Side-chain choices for a nanobody against a DUF960 protein

How do you cover a surface where exposed aromatic and aliphatic side chains sit among acidic, polar loops? Burying nonpolar groups is usually favorable, but any polar group stripped of water along the way needs a new partner. That is the problem posed by this site on a DUF960 domain-containing protein from Paenibacillaceae. All structures here are computed, so read every effect on binding as a prediction rather than a measurement.

Target sequence: MFPKHARYVTSRANDMIGPELQVILWSLIDRDLDEGQELDYLQVFTLSIVHDSDRIYQRIRQKQEQPKRKKLHEISGIIEPVSGVTVWIIDSGDYCTMLLPDDY

Starting nanobody (VHH, 120 residues): EVQVVESGGGLVQPGGSLRLSCAASGFTLSDGKWDLGWYRQAPGNQHERVAIITSSGFTYYPDSVKGRFTISRDNAKNTGYLQMNSLKSEDTAVYYCAAQNPRRLSVRYWGQGTQVTVSS

The predicted pose of the binder on its target:
């Protein structure tokens, strides 16, 4: 699932999400796979920004339906943090794609 | 050949409700390979997605309809549904059902559309 050698991003997702965050989203899937977790073909990432005093954290909520699972990630030091964006990663078998919901 | 056919459109007053149906043929919703979506287009506008339901049961709604519209599927009847509540004049459009196989993301099968008109 989610083959590492056939990973694509739509032009709209690529414009909305900087390369640093794209790498992080892919790495979250790779971590789940390395831990032997069962993944649904659709991974849903909700991106938001958390302000804590003068510090900024990137919050990423990762969700799937089968099996139902939610994970929360908070990451400091992101150069271009993003809020108000939902990003999908879909496994298509021979390839997988990062996209915005409106691209589906 | 994969086909979907919409029904259930009509004229309704603001605040009213409608339920749209999407009858699938040429494929089986219970085989776990198909996502369903509802889209709408008003004159002079581009298509807007208003709901999707995946084969795994995930649903998505844009903010413009979230809380008012509910997508569902009945795999035994090979049919999808869109329940539309608290309708507004802005919801007036032709509504289209679409079927998509996530293994073939470039391919989407559209119905002919059903008109929904919200006016007093």
């Amino acid at each position: 699932m989610f083959p590492k050698h056939a990973r694509y991003v739509t032009s709209r997702a690529n414009d909305m999400i900087g390369p640093e965050l794209q790498v992080i989203l892919w790495s979250l899937i790779d971590r789940d796979l390395d831990e032997g977790q069962e993944l649904d073909y659709l991974q849903v990432f909700t991106l938001s920004i958390v302000h804590d005093s003068d510090r900024i954290y990137q919050r990423i909520r990762q969700k799937q339906e089968q099996p139902k699972r939610k994970k929360l990630h908070e990451i400091s030091g992101i150069i271009e943090p993003v809020s108000g964006v939902t990003v999908w990663i879909i496994d298509s078998g021979d390839y997988c794609t990062m996209l915005l919901p409106d691209d589906y | 050949e994969v086909q979907v056919v919409e029904s259930g459109g009509g004229l309704v007053q603001p605040g009213g409700s409608l339920r749209l149906s999407c009858a699938a043929s040429g494929f089986t919703l219970s085989d776990g390979k198909w996502d369903l979506g509802w889209y709408r287009q008003a004159p002079g506008n581009q298509h807007e997605r208003v709901a999707i339901i995946t084969s795994s049961g995930f649903t998505y709604y844009p903010d413009s309809v979230k809380g008012r519209f509910t997508i569902s599927r009945d795999n035994a009847k090979n049919t999808g549904y869109l329940q539309m509540n608290s309708l507004k004049s802005e919801d007036t459009a032709v509504y289209y059902c679409a079927a998509q196989n996530p293994r073939r993301l470039s391919v989407r099968y559209w119905g002919q559309g059903t008109q929904v008109t919200v006016s007093s």

Residues are numbered sequentially along each chain, not by an antibody scheme. Each mutant is built from the best design so far, called the reference, and compared with it.

1. Leucine goes in place of Pro102, a CDR3 residue that rests against target Tyr41 and makes a backbone hydrogen bond to target Ser92. With this mutation, the nanobody is predicted to bind more loosely. No reliable pose emerges, so I can only suggest that leucine's shape suits this part of the loop poorly.

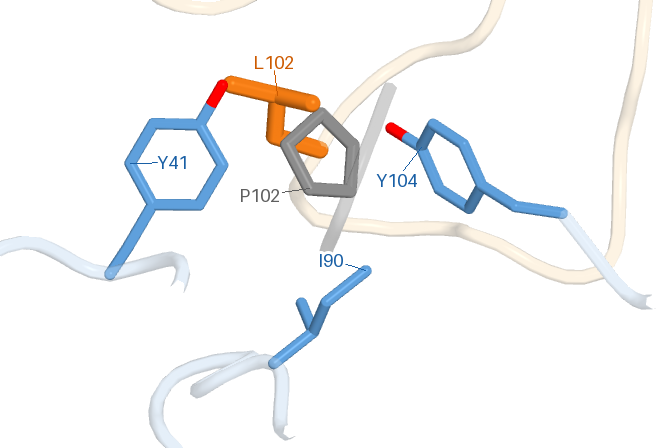
Leucine in place of Pro102, overlaid on the reference pose, with the old side chain gray, the new one orange and target Tyr41, Ile90 and Tyr104 blue. Only one of the repeated predictions is pictured each time, with dashes for its possible hydrogen bonds; only those that persist from model to model count as bonds in the text.

2. This mutant has asparagine in place of Phe58 in CDR2 and valine in place of Gln100 in CDR3. Phe58 lies across target Leu42, Val44, Lys63, Glu65 and Trp88, while Gln100 meets target Tyr104. The pair is predicted to weaken binding, and its placement is uncertain. Losing a ring from a largely nonpolar patch is a plausible cause, but the two effects cannot be separated.

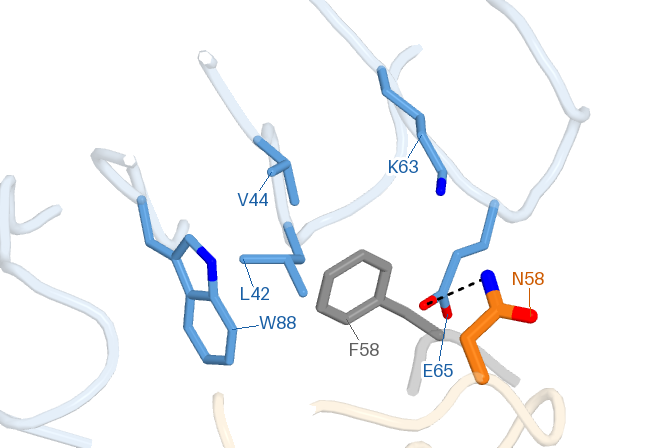
Asparagine in place of Phe58, with target Leu42, Val44, Lys63, Glu65 and Trp88.

3. Methionine goes in place of Arg108, which reaches from CDR3 to hydrogen-bond with the backbone of target Tyr104. I'd call this a predicted loser for binding. The new contacts cannot be trusted, but methionine's side chain has no hydrogen-bond donor, which probably matters here.

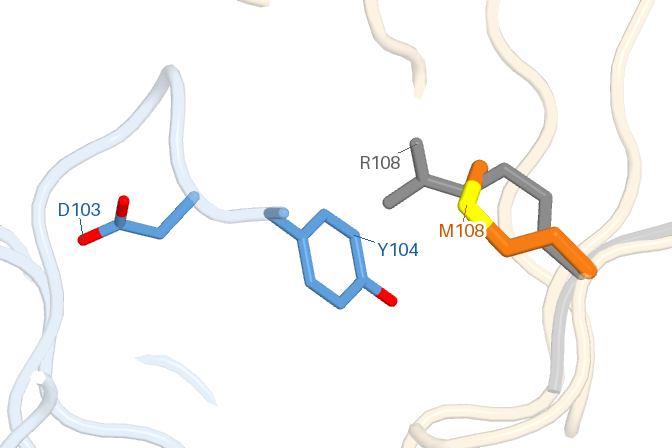
Methionine in place of Arg108, overlaid on the reference pose, with target Asp103 and Tyr104.

4. CDR2 takes arginine in place of Phe58 and alanine in place of Tyr60. The phenylalanine covers the patch around target Leu42 and Val44, and the tyrosine touches target Trp88 and Pro101. When both mutations enter the reference, modeled binding is weakened. There is no dependable pose. Putting a charge on the nonpolar patch could be costly, as could trimming position 60 to a methyl group.

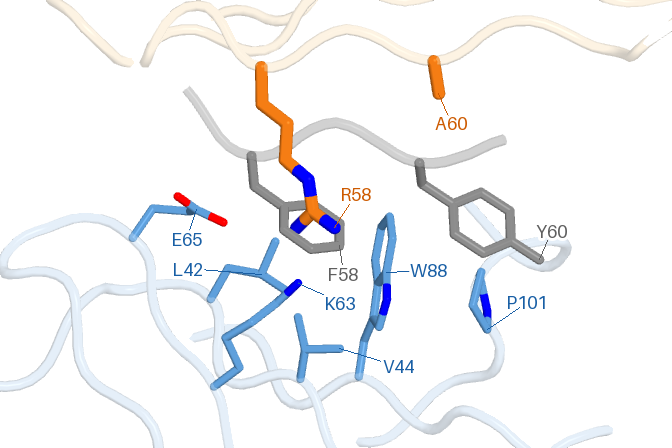
Arginine in place of Phe58 and alanine in place of Tyr60, with target Leu42, Val44, Lys63, Glu65, Trp88 and Pro101.

5. Here the only mutation is leucine in place of Phe58, the ring that contacts target Leu42, Val44, Lys63, Glu65 and Trp88. This mutant is expected to bind more loosely, and its position on the target is unresolved. Because leucine is also nonpolar, I infer that hydrophobicity alone is insufficient and that the patch prefers a broad, flat ring.

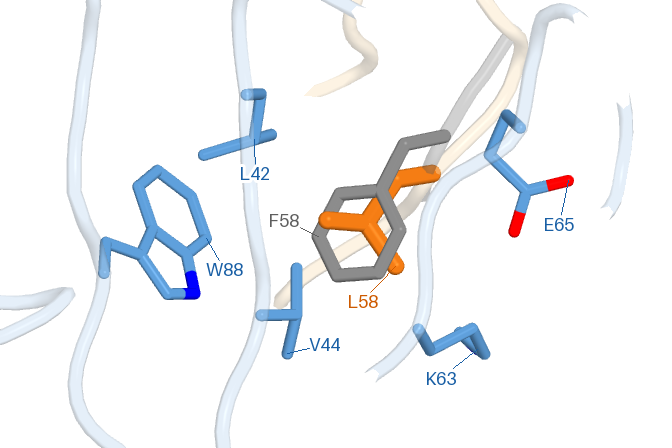
Leucine in place of Phe58, with target Leu42, Val44, Lys63, Glu65 and Trp88.

6. CDR3 takes isoleucine in place of Pro102 and glycine in place of Ser106. The proline contacts target Tyr41 and Ser92, whereas the serine has no consistent partner. The pair is predicted to strengthen binding greatly and becomes the reference. Ile102 sits against target Ser92 and Tyr95, and Gly106 grazes target Asp103. The nanobody also moves, bringing its Tyr39, Arg49 and Phe58 against target Tyr104, Trp88 and Tyr41, respectively. In exchange, its Asp35 and Ser55 each lose a hydrogen bond to target Tyr41, and its Ile52 leaves target Trp88. Removing a proline and adding a glycine may let the loop settle differently, though neither mutation can claim the gain alone.

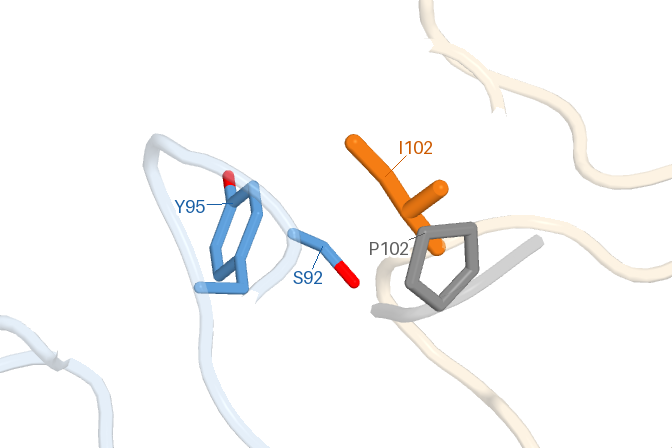
Isoleucine in place of Pro102, with the previous binder overlaid on the new pose beside target Ser92 and Tyr95.

7. Leucine goes in place of Arg103, a CDR3 residue that now both leans on and hydrogen-bonds to target Tyr95. On the prediction, I'd call this a heavy loser. No trustworthy complex results. Leucine's side chain cannot hydrogen-bond, so the position may need arginine's polar tip, its reach or both.

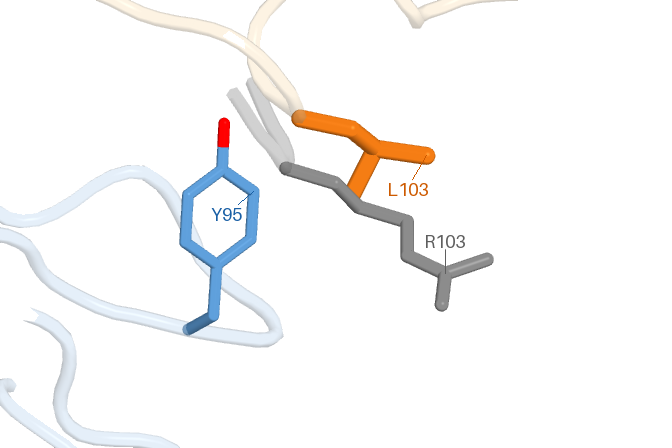
Leucine in place of Arg103, with target Tyr95.

8. Tyrosine goes in place of Thr59 in CDR2, which only brushes target Tyr41. When it is introduced, computed binding is sharply weakened and the pose becomes uncertain. So faint a contact does not explain the loss. Perhaps the larger residue disturbs the segment carrying the neighboring Phe58.

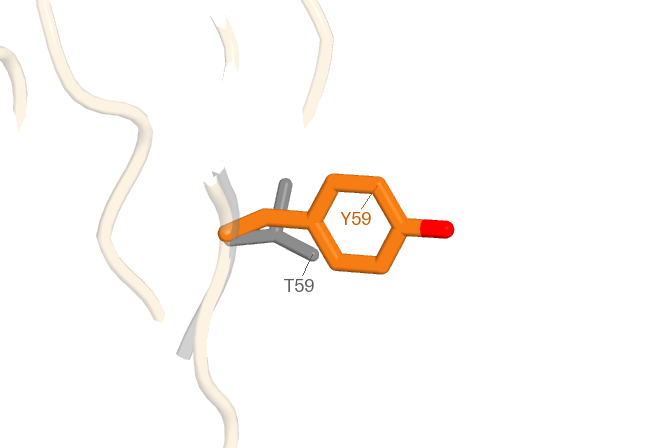
Tyrosine in place of Thr59, overlaid on the reference pose, with no target residue close enough to draw.

9. Isoleucine goes in place of Tyr60, whose ring rests on target Trp88. The resulting nanobody is predicted to bind far more loosely. Ile60 still meets Trp88, but the binder shifts. Its framework Tyr39 loses hold of target Tyr104, and its Arg49 trades contact with target Trp88 for a salt bridge to target Asp102. Binder Asp35 and Ser55 regain their hydrogen bonds to target Tyr41. These mixed changes give no clear cause, although merely touching Trp88 is evidently not enough.

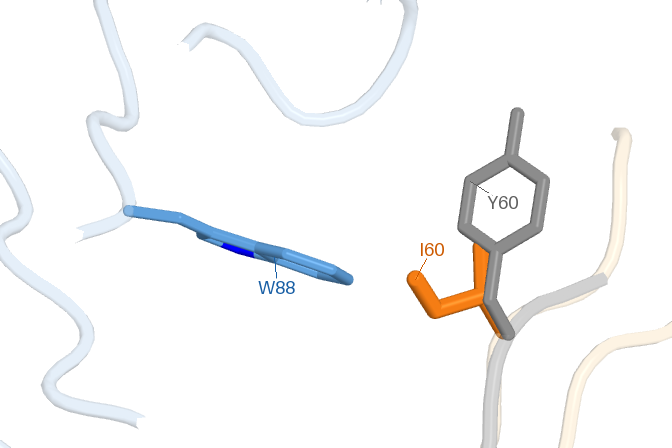
Isoleucine in place of Tyr60, with the previous binder overlaid on the new pose beside target Trp88.

10. Methionine goes in place of Ile102, which lies against target Ser92 and Tyr95. The mutation is predicted to weaken binding greatly, leaving no credible pose. Gly106 is still present, so the side chain at 102 matters in its own right. Isoleucine branches next to the backbone and may brace the loop in a way that flexible methionine cannot.

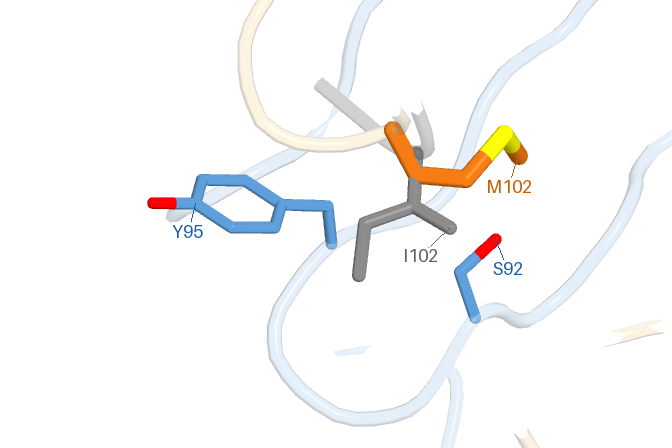
Methionine in place of Ile102, overlaid on the reference pose, with target Ser92 and Tyr95.

11. Aspartate goes in place of Tyr60, again changing a CDR2 contact with target Trp88. I'd call this a predicted winner, and it becomes the reference. Asp60 stays against Trp88 as the pose adjusts. Binder Asp35 and Ser55 recover their hydrogen bonds to target Tyr41, and binder Ile52 returns to Trp88, while the packing that Tyr39, Arg49 and Phe58 gained in mutant 6 is lost. The same hydrogen bonds returned with isoleucine at 60, so they cannot be the whole explanation. A short, charged side chain may simply fit this spot better.

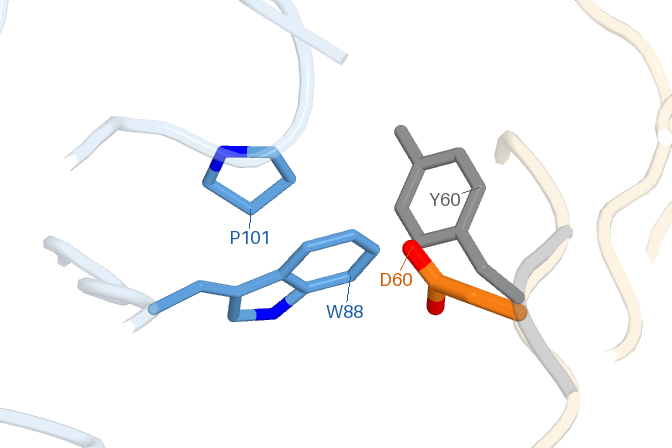
Aspartate in place of Tyr60, with the previous binder overlaid on the new pose beside target Trp88 and Pro101.

12. Histidine goes in place of Arg103, which in this reference only skims target Ser92, Gly93 and Tyr95. With histidine introduced, modeled binding is weakened, even though His103 nestles against target Ser92 and hydrogen-bonds to its backbone. Those contacts do not account for the drop. Taken with the leucine mutant, it suggests that arginine's length or positive charge is useful near this acidic surface.

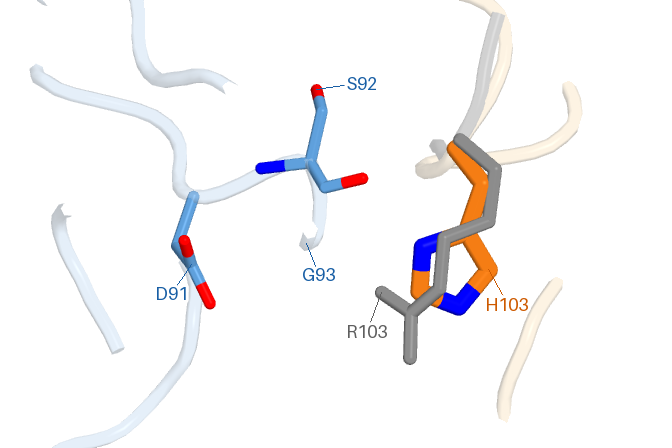
Histidine in place of Arg103, with target Asp91, Ser92 and Gly93.

13. Aspartate goes in place of Asn101, a CDR3 residue with no persistent target contact. This mutant is expected to bind more tightly and is carried forward as the reference. Asp101 has no regular partner on the target either, but the backbone of binder Arg103 gains a hydrogen bond to target Tyr95. The effect is probably indirect, with the carboxylate favoring a loop shape that presents that backbone.

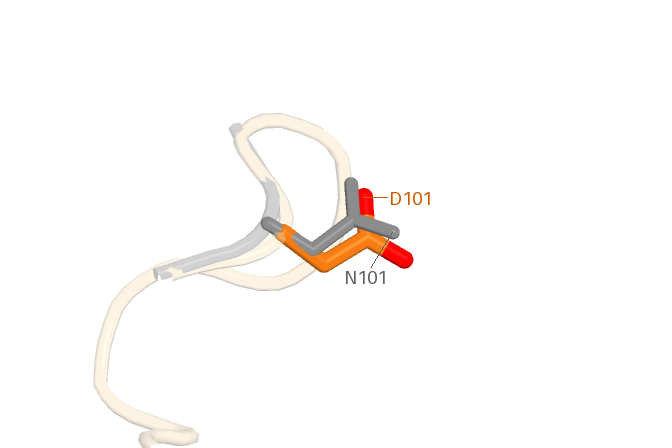
Aspartate in place of Asn101, with no target residue close enough to draw.

14. Glycine goes in place of Ser56, a CDR2 residue that hydrogen-bonds to target Asp40 and touches target Gln66. The calculation predicts weaker binding. Gly56 makes a backbone hydrogen bond to Gln66, but the Asp40 bond is gone, as is the one between binder Arg103 and target Tyr95. The serine hydroxyl seems to be worth more than the replacement contact.

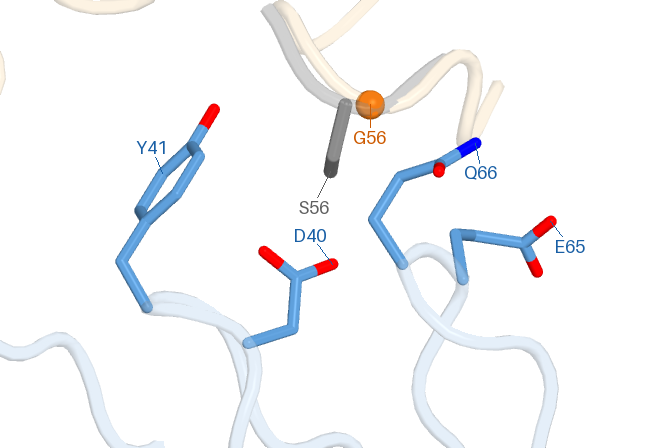
Glycine in place of Ser56, with target Asp40, Tyr41, Glu65 and Gln66.

15. Glycine goes in place of Leu105 in CDR3. The leucine's side chain tucks against target Ile90 and Tyr104, and its backbone hydrogen-bonds to target Tyr95. I'd call this a predicted loser by a wide margin. The mutant cannot be placed reliably, but deleting the side chain probably uncovers nonpolar surface and loosens the loop at once.

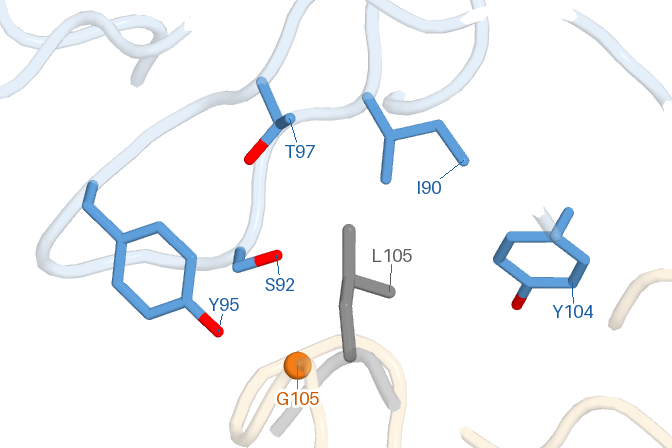
Glycine in place of Leu105, with target Ile90, Ser92, Tyr95, Thr97 and Tyr104.

16. CDR2 takes aspartate in place of Ile52 and leucine in place of Phe58. Ile52 bridges target Trp88 and Tyr104, while Phe58 covers the adjoining patch around target Leu42 and Val44. When both enter the reference, computed binding is greatly weakened, with no convincing pose. Burying a carboxylate between aromatic rings is likely to be expensive. However, leucine at 58 was already unfavorable alone in the starting design, so aspartate's share is unknown.

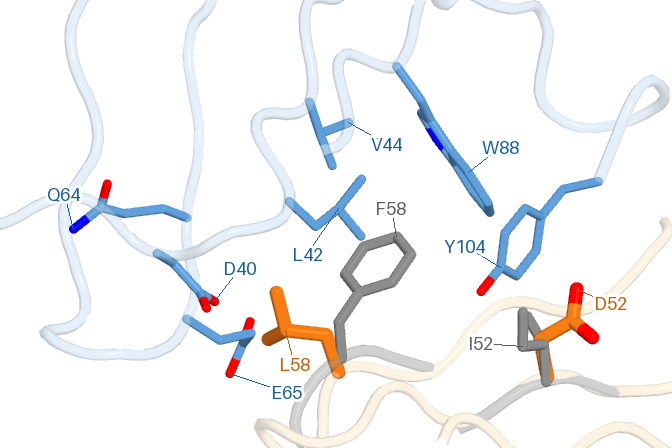
Aspartate in place of Ile52 and leucine in place of Phe58, overlaid on the reference pose, with target Asp40, Leu42, Val44, Gln64, Glu65, Trp88 and Tyr104.

17. Asparagine goes in place of Ser56, the partner of target Asp40 and Gln66. The nanobody is then predicted to bind more loosely. Asn56 keeps the Asp40 hydrogen bond and presses against target Asp40, Tyr41, Glu65 and Gln66, while binder Asp35 loses its packing against Tyr41. The larger amide may crowd this corner, so that touching more of the target brings no benefit.

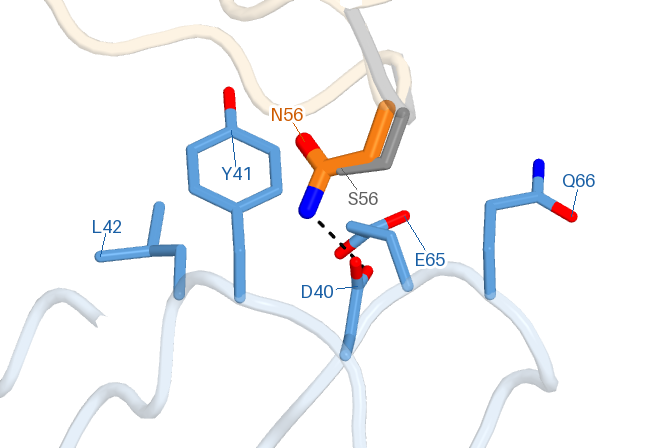
Asparagine in place of Ser56, with target Asp40, Tyr41, Leu42, Glu65 and Gln66.

The best design overall is mutant 13, which carries Asp60, Asp101, Ile102 and Gly106. It is predicted to bind far better than the start, and its interface is modeled with confidence.

Final sequence: EVQVVESGGGLVQPGGSLRLSCAASGFTLSDGKWDLGWYRQAPGNQHERVAIITSSGFTDYPDSVKGRFTISRDNAKNTGYLQMNSLKSEDTAVYYCAAQDIRRLGVRYWGQGTQVTVSS

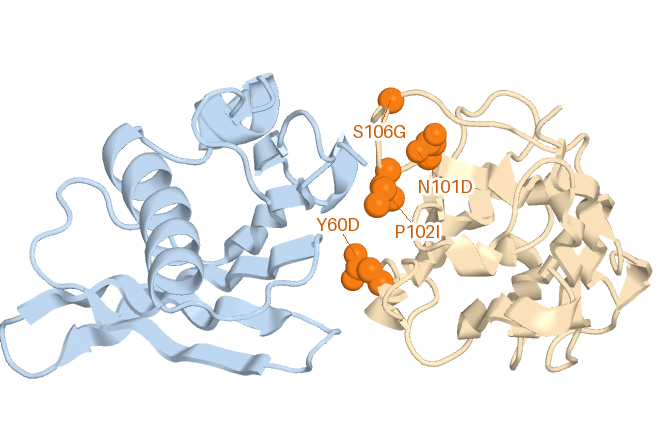
The final complex, with the target pale blue, the binder pale orange and the side chains that differ from the start shown as orange spheres.

So what does this target want? The predictions favor a nonpolar center on the binder: an aromatic Phe58 over target Leu42, Val44 and Trp88, an aliphatic Leu105 against target Ile90 and Tyr104, and probably a hydrophobic Ile52 between Trp88 and Tyr104. Polar contacts surround that center. Binder Ser56 offers a small hydroxyl to target Asp40, while binder Asp35 and Ser55 hydrogen-bond to target Tyr41 and framework Arg49 to the target backbone, although those last three were never varied.

In CDR3, the predictions favor isoleucine at 102, which was tested only alongside glycine at 106, together with aspartate at 101 and arginine at 103. In CDR2, they prefer aspartate to tyrosine or isoleucine at 60. They argue against giving up the ring at 58, stripping the side chain at 105, putting tyrosine at 59, resizing Ser56, or trading Arg103 or Arg108 for a nonpolar residue. Above all, they warn against treating hydrophobic side chains as interchangeable, since shape appears to matter at both 58 and 102.